# Shaping a minibinder against a rhodanese domain

A loop proline, its nonpolar ring available for packing, marks the binding site on our target, a rhodanese domain-containing protein from Chlamydomonadales. All structures and binding effects here are inferred by computation, not observed.

Target sequence: MASDGVVAPELARVKPAEVAERVKANEIVIVDVRDEKEVAEGRIKGSLNVPSSVFKSDDPAALDQVIKGPLSGAKEVVVHCHFCKVRGPTCAQALNNRLKALGAEAGTEVKVLDGGIAAFMEQFKGDGALVELPEAGWNPAAQH

Starting 80-residue minibinder: QSAEERIEELAREAREIVAELARTAPDASARRQLRRIAAAIGFPYFSGSQLEVYADRYPEARPEVERLRELAREMKALRQ

A model of the two together, with the target as the first chain:
């Protein structure tokens, strides 16, 4: 089941439309775990880019800096990658587990963007209040 | 002057600008956004996107945001 199933199934998924509403209301922190080249292809406005390597490290120091710094006081954090099948959920799970280990879990809910930025862009790539795109628009590389 | 010393100097200047914006912030939402920016701006993975969101909502701060973007860009370049 787990090898054929959803990665980090215990974490709530949030649909693009709900994320869009909450971004406009300034109610969530969005963490984009993609690399810099992927982020340059297009992003959700205001997202924090924290590469997946930060979450995968055996040494939690860098992740602790993210938690204590830019995520400090956040009630809801939505993590995403391109499709949110593997990278995003894996990083979200690491974040949630570290919050538990630090005793901070009760203050911050960690969720995953359902369908990743690909699903978000399918619906919202035309909304300049929600996304930043290069002049050529949303044209992500085929390999993700 | 080492790259690390220069980065710290730039981050300090950036945090001073954010602190001044926070002192004159129009509402609690602005202060929360500025607190997050201050916490993130010296962070290695910071981007200008949060600054752009702030300037779009509070356009009177655009001159300060432009300076913050320059500082963030320079810090990123020094880390490469």
């Amino acid at each position: 089941m787990a090898s054929d199933g959803v990665v980090a199934p215990e974490l709530a998924r949030v649909k693009p439309a709900e994320v869009a509403e909450r971004v406009k209301a300034n109610e969530i922190v969005i963490v984009d775990v993609r690399d810099e080249k992927e982020v340059a292809e297009g992003r959700i406005k205001g997202s924090l880019n924290v590469p997946s390597s930060v979450f995968k490290s055996d040494d939690p120091a860098a992740l602790d800096q993210v938690i204590k710094g830019p995520l400090s006081g956040a009630k809801e954090v939505v993590v995403h990658c391109h499709f949110c099948k593997v990278r995003g959920p894996t990083c979200a799970q690491a974040l949630n587990n570290r919050l538990k280990a630090l005793g901070a879990e009760a203050g911050t809910e960690v969720k995953v963007l359902d369908g990743g930025i690909a699903a978000f862009m399918e619906q919202f790539k035309g909304d300049g209040a929600l996304v930043e795109l290069p002049e050529a628009g949303w044209n992500p590389a085929a390999q993700h | 002057q080492s790259a690390e010393e220069r980065i710290e100097e730039l981050a300090r200047e950036a945090r001073e600008i954010v602190a001044e914006l926070a002192r004159t912030a129009p509402d609690a939402s602005a202060r929360r956004q500025l607190r997050r920016i201050a916490a993130a701006i010296g962070f290695p993975y910071f981007s200008g996107s949060q600054l752009e969101v702030y300037a779009d909502r509070y356009p009177e701060a655009r001159p300060e945001v432009e300076r913050l973007r320059e500082l963030a860009r320079e810090m990123k370049a020094l880390r490469q």

That proline, target Pro70, initially lies against binder Phe43, in the loop between helices 2 and 3. The binder's helices add polar contacts around it. Each design is compared with the parent, the best design so far. Residues belong to the binder unless marked as the target's.

## 1. Position 76

Histidine in place of Lys76 scores level with the parent and is not kept. Lysine, on helix 4, forms a salt bridge with target Glu36; the shorter, mostly neutral histidine finds no lasting partner. The bridge seems to contribute little, though a new contact between Phe43 and target Gln65 may compensate.

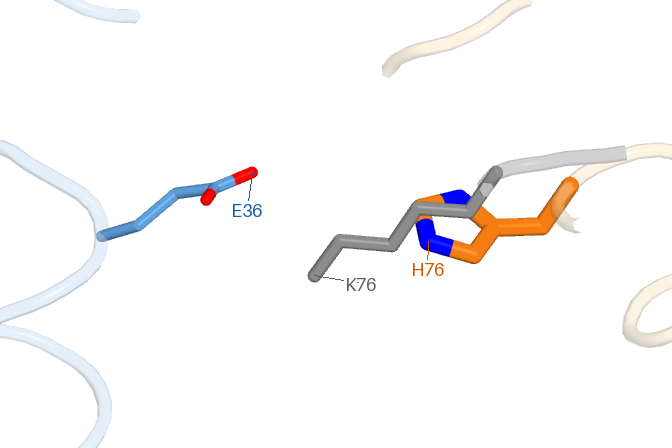
Histidine (orange) in place of Lys76 (gray), with target Glu36 (blue). In every panel, a dashed line is a polar contact in that particular model; the text goes by what most predictions agree on, which may be fewer bonds.

## 2. Position 45

Leucine in place of Tyr45 is computed to be unfavorable. The loop tyrosine rests against target Pro51 and Val54, whereas leucine meets target Leu48 and Val50. Both make nonpolar contacts, so the broad ring probably covers this patch better. Tyrosine stays.

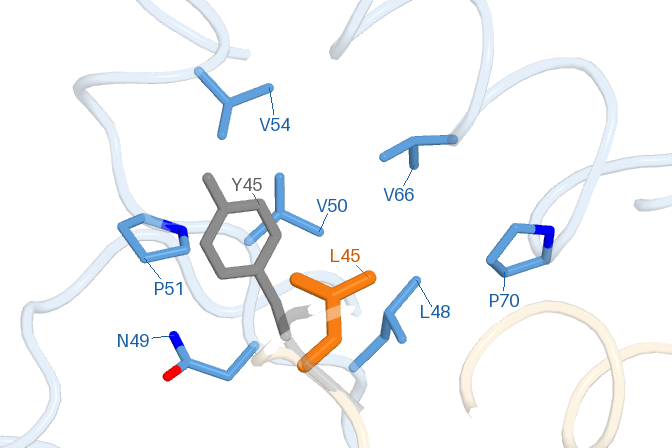
Leucine in place of Tyr45, with target Leu48, Val50, Pro51 and Val54.

## 3. Positions 36 and 57

Glutamine in place of Arg36, with lysine in place of Arg57, leaves the modelled interaction about unchanged. Position 36, on helix 2, largely withdraws from target Val29, while position 57, on helix 3, only grazes the target either way. Neither arginine appears essential in this parent, which is retained.

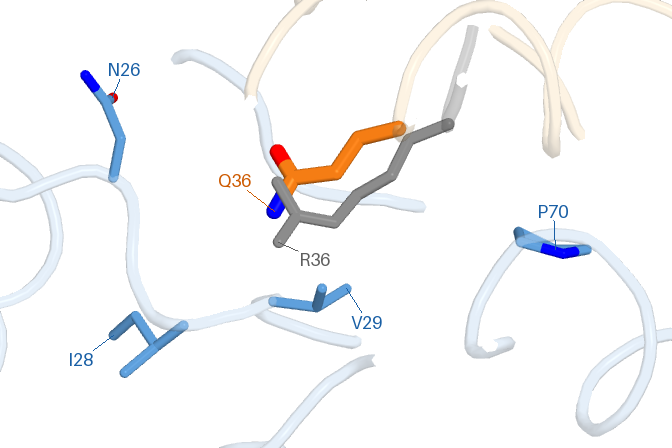
Glutamine in place of Arg36, with target Asn26, Val29 and Pro70.

## 4. Positions 50 and 52

Aspartate in place of Gln50, with isoleucine in place of Glu52, scores far below the parent. On the parent's helix 3, Gln50 lies against target Gly46 and Glu52 skims target Glu132. The variant cannot be placed reliably and is dropped. Burying a carboxylate near backbone could be costly, but neither mutation is isolated.

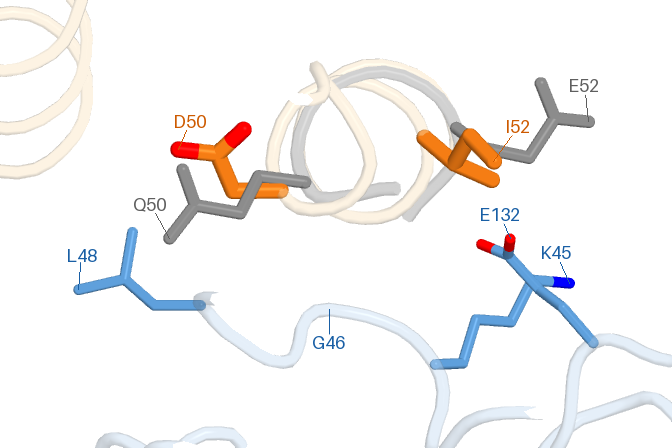
Aspartate in place of Gln50 and isoleucine in place of Glu52, with target Gly46 and Glu132.

## 5. Positions 36 and 39

With methionine in place of Arg36 and valine in place of Ala39, the modelled interaction gets much weaker. The parent's Arg36 contacts target Val29, and its Ala39 sits against target Gly69; the discarded variant has no dependable binding geometry. Branched valine may crowd the target loop, although methionine could share the blame.

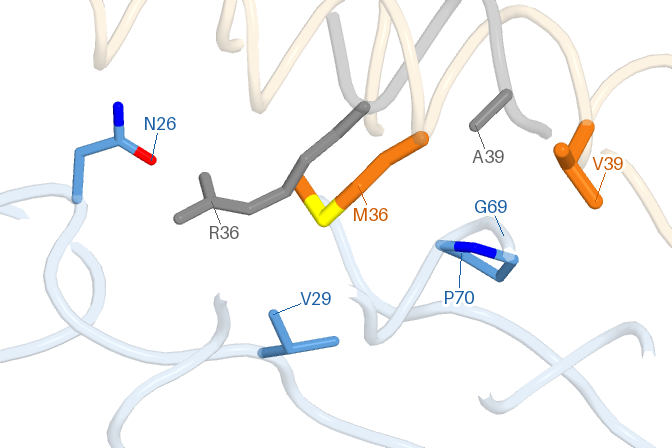
Valine in place of Ala39 and methionine in place of Arg36, with target Val29, Gly69 and Pro70.

## 6. Position 49

Glutamate in place of Ser49 is expected to reduce affinity sharply. Serine, on helix 3, hydrogen-bonds to target Glu132 and the backbone of target Gly46. With glutamate, no convincing complex emerges. A longer, negative side chain would plausibly break those bonds and repel the target's carboxylate, so serine stays.

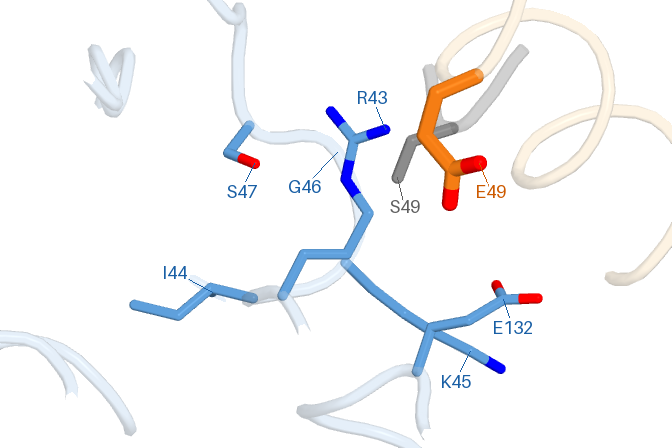
Glutamate in place of Ser49, with target Arg43, Gly46 and Glu132.

## 7. Position 50

Tyrosine in place of Gln50 scores below the parent and is set aside. Both residues lean on target Gly46, so the contacts do not explain the difference. A rigid ring may adapt to this backbone surface less readily than flexible glutamine.

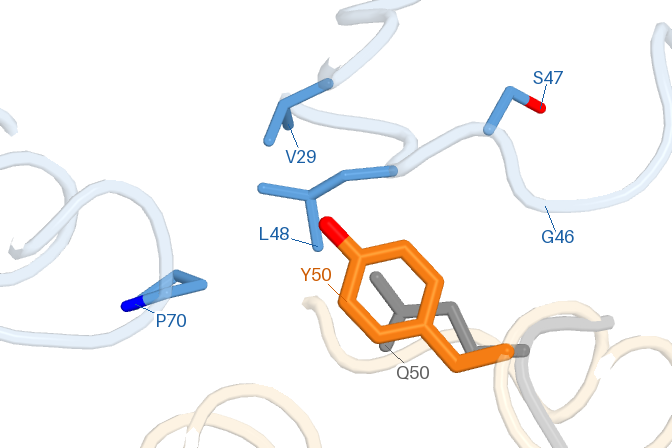
Tyrosine in place of Gln50, with target Gly46, Ser47 and Leu48.

## 8. Positions 43 and 56

Tyrosine in place of Phe43, with glutamate in place of Asp56, scores above the parent. The ring still meets target Val66 and Pro70 but exchanges target Val50 for Leu48. Glutamate preserves the salt bridge to target Lys45 with a longer reach, and Arg32 gains a hydrogen bond to the backbone of target Asn26. Either conservative mutation could be responsible; both carry forward.

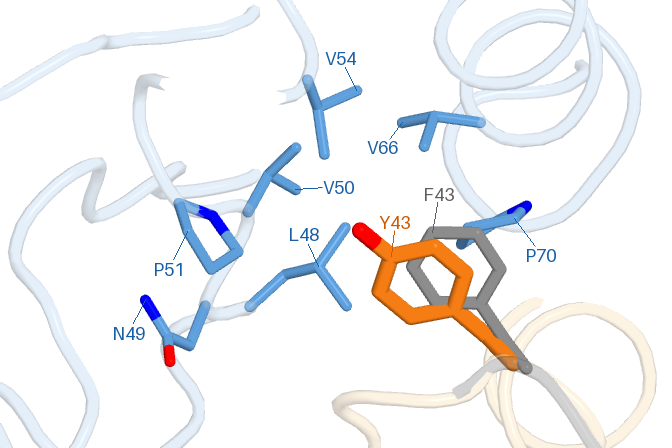
Tyrosine in place of Phe43, with target Leu48, Val50, Val66 and Pro70.

## 9. Positions 39 and 72

Glycine in place of Ala39, with glutamate in place of Ala72, is expected to enhance affinity, and both join the parent. Position 39 trades packing against target Gly69 for a backbone hydrogen bond to target Gln65. Position 72, on helix 4, has no persistent contact either way.

Elsewhere, Arg36 reaches target Pro70, Tyr45 reaches target Leu48, Tyr43 shifts from target Val66 to Gln65, and Arg32 loses its hydrogen bond. Removing a methyl group may let helix 2 settle differently, though Glu72 could also contribute.

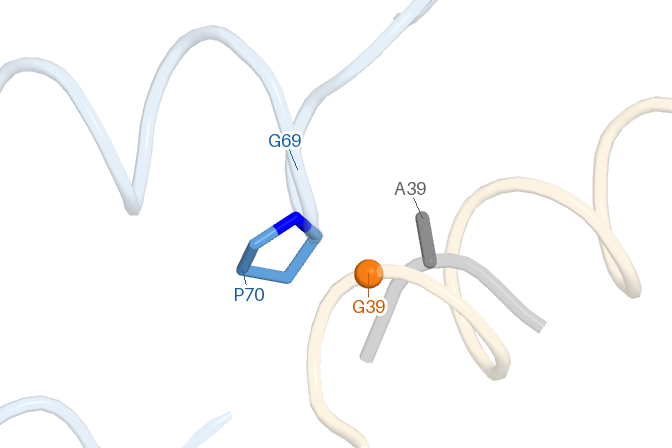
Glycine in place of Ala39, with target Gly69 and Pro70.

## 10. Positions 45 and 49

Lysine in place of Tyr45, with glycine in place of Ser49, is computed to be strongly unfavorable and is rejected. In the parent, Tyr45 covers target Leu48, Val66 and Pro70, while Ser49 bonds to target Gly46 and Glu132. The variant's placement is uncertain. Putting charge on a nonpolar patch and deleting a bonding hydroxyl could each hurt.

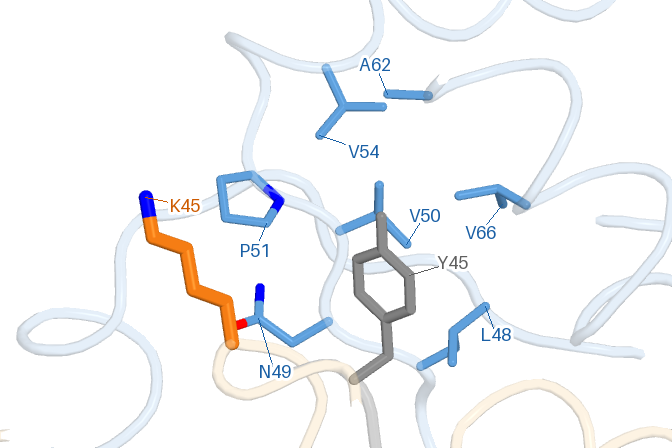
Lysine in place of Tyr45, overlaid on the parent's pose, with target Leu48, Val50 and Val66.

## 11. Position 32

With serine in place of Arg32, the modelled interaction gets stronger, and this design becomes the parent. The arginine, on helix 2, only brushes target Gly73, and serine makes no stable contact. Contacts leave the gain unexplained; perhaps a long, charged side chain without a partner is a burden here.

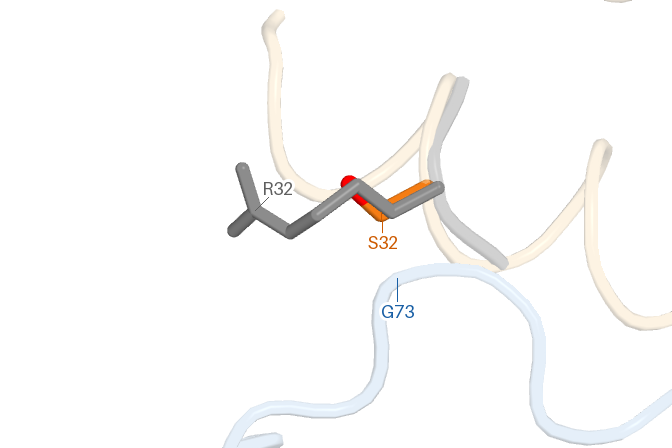
Serine in place of Arg32, with target Gly73.

## 12. Position 35

Glutamate in place of Arg35 is computed to be roughly neutral, so arginine remains. Both touch target Ser72 from helix 2, and glutamate adds a hydrogen bond to it. An extra bond need not help, possibly because it merely replaces bonds to water.

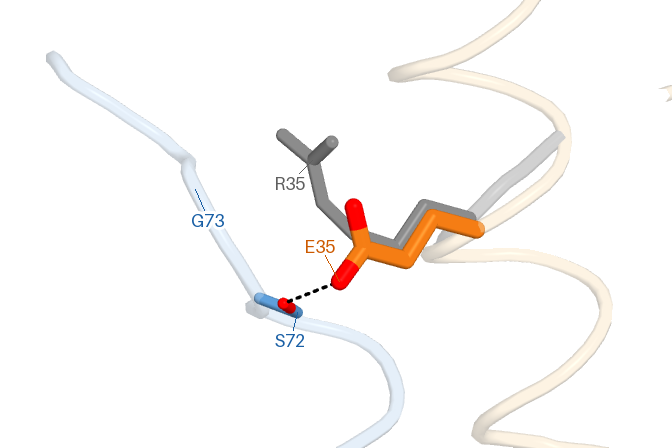
Glutamate in place of Arg35, with target Ser72 and Gly73.

## 13. Positions 50 and 56

Serine in place of Gln50, with tyrosine in place of Glu56, scores far below the parent. Serine replaces packing on target Gly46 with a hydrogen bond to its backbone, but tyrosine forfeits the salt bridge to target Lys45. Arg35, Arg36 and Arg57 also lose contacts. The missing charge pair is a plausible but unisolated cause, and neither mutation is kept.

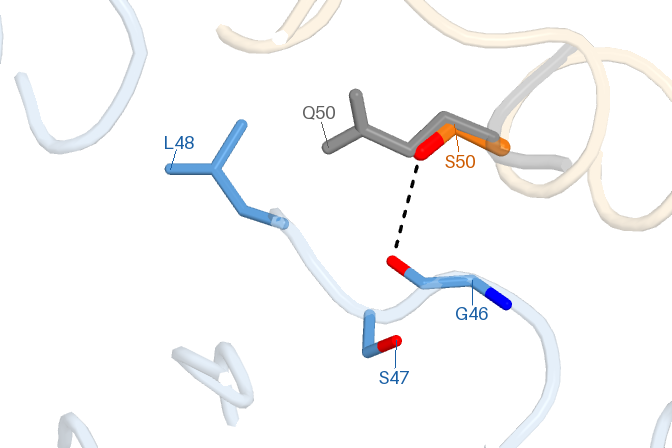
Serine in place of Gln50, with target Gly46, Ser47 and Leu48.

## 14. Positions 43 and 45

Leucine in place of Tyr43, with glutamate in place of Tyr45, is expected to reduce affinity. Leucine keeps target Gln65 and adds Pro70. Glutamate retains target Leu48 and Val66 but loses Val50 and Pro70, and the binder's Gly39 hydrogen bond disappears. This again suggests that position 45 prefers a ring, though leucine may also matter. Both tyrosines stay.

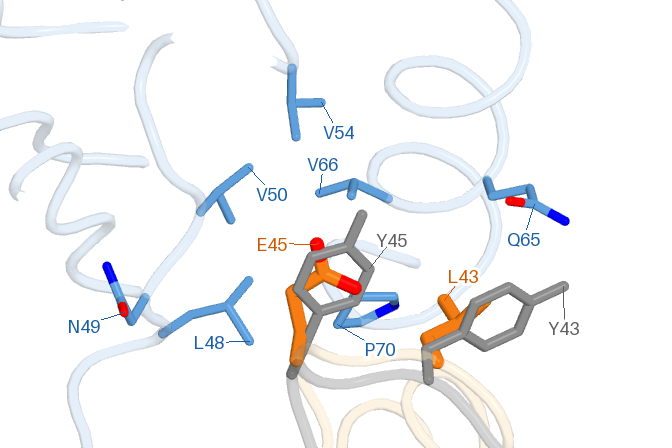
Glutamate in place of Tyr45 and leucine in place of Tyr43, with target Leu48, Gln65, Val66 and Pro70.

## 15. Positions 33 and 36

With glutamate in place of Gln33 and glycine in place of Arg36, the modelled interaction gets weaker, and the parent stands. Position 33 still hydrogen-bonds to target Asn26 but no longer packs against it. Arg36 spans target Val29, Pro70, Leu71 and Ser72, whereas glycine scarcely reaches the proline. Lost packing and a more flexible helix are both possible causes.

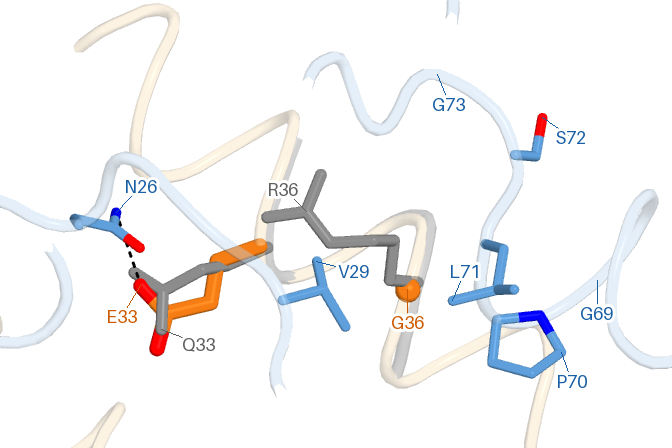
Glycine in place of Arg36 and glutamate in place of Gln33, with target Asn26, Val29 and Pro70.

## 16. Positions 36 and 49

Leucine in place of Arg36, with glycine in place of Ser49, is computed to be highly unfavorable and is not adopted. Leucine contacts target Val29 and Ala74 but abandons target Pro70 through Ser72. Glycine loses serine's bonds to target Gly46 and Glu132, and binder Ser29 and Gly39 lose hydrogen bonds too. The damage at position 49 fits design 6, although leucine's share cannot be separated.

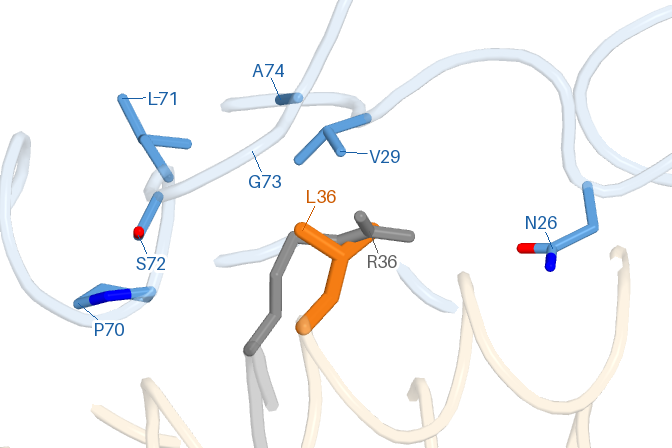
Leucine in place of Arg36, with target Val29, Pro70, Ser72 and Ala74.

## What this target wants from a binder

Design 11 is the best overall and scores far above the start. It carries Ser32, Gly39, Tyr43, Glu56 and Glu72.

Its sequence: QSAEERIEELAREAREIVAELARTAPDASARSQLRRIAGAIGYPYFSGSQLEVYAERYPEARPEVERLRELEREMKALRQ

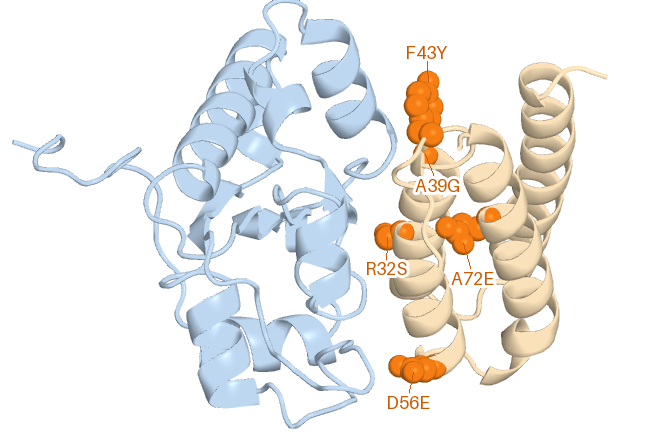
The final complex, with the target pale blue, the binder pale orange and side chains that differ from the start as orange spheres.

On helix 3, the predictions favor a small hydroxyl at position 49 for target Gly46 and Glu132, glutamine at 50 against target Gly46, and an acid at 56 for target Lys45. In the loop, they favor tyrosine at 45 over the target's nonpolar Leu48, Val50, Val66 and Pro70.

Tyr43 and Gly39 both meet target Gln65, though each is favored only as part of a pair of mutations. Serine is preferred to arginine at 32. A long side chain at 36 appears useful once it spans target Val29 and the proline's loop, although glutamine is tolerated in the starting design. Polar Ser29, Gln33 and Arg57 surround target Asn26, while positions 35 and 76 tolerate the replacements tried.

The predictions argue against glutamate at 49, leucine at 45 and tyrosine at 50. With less certainty, because the mutations come in pairs, they also discourage charge at 45, glycine at 36 or 49, valine at 39 and losing the acid at 56.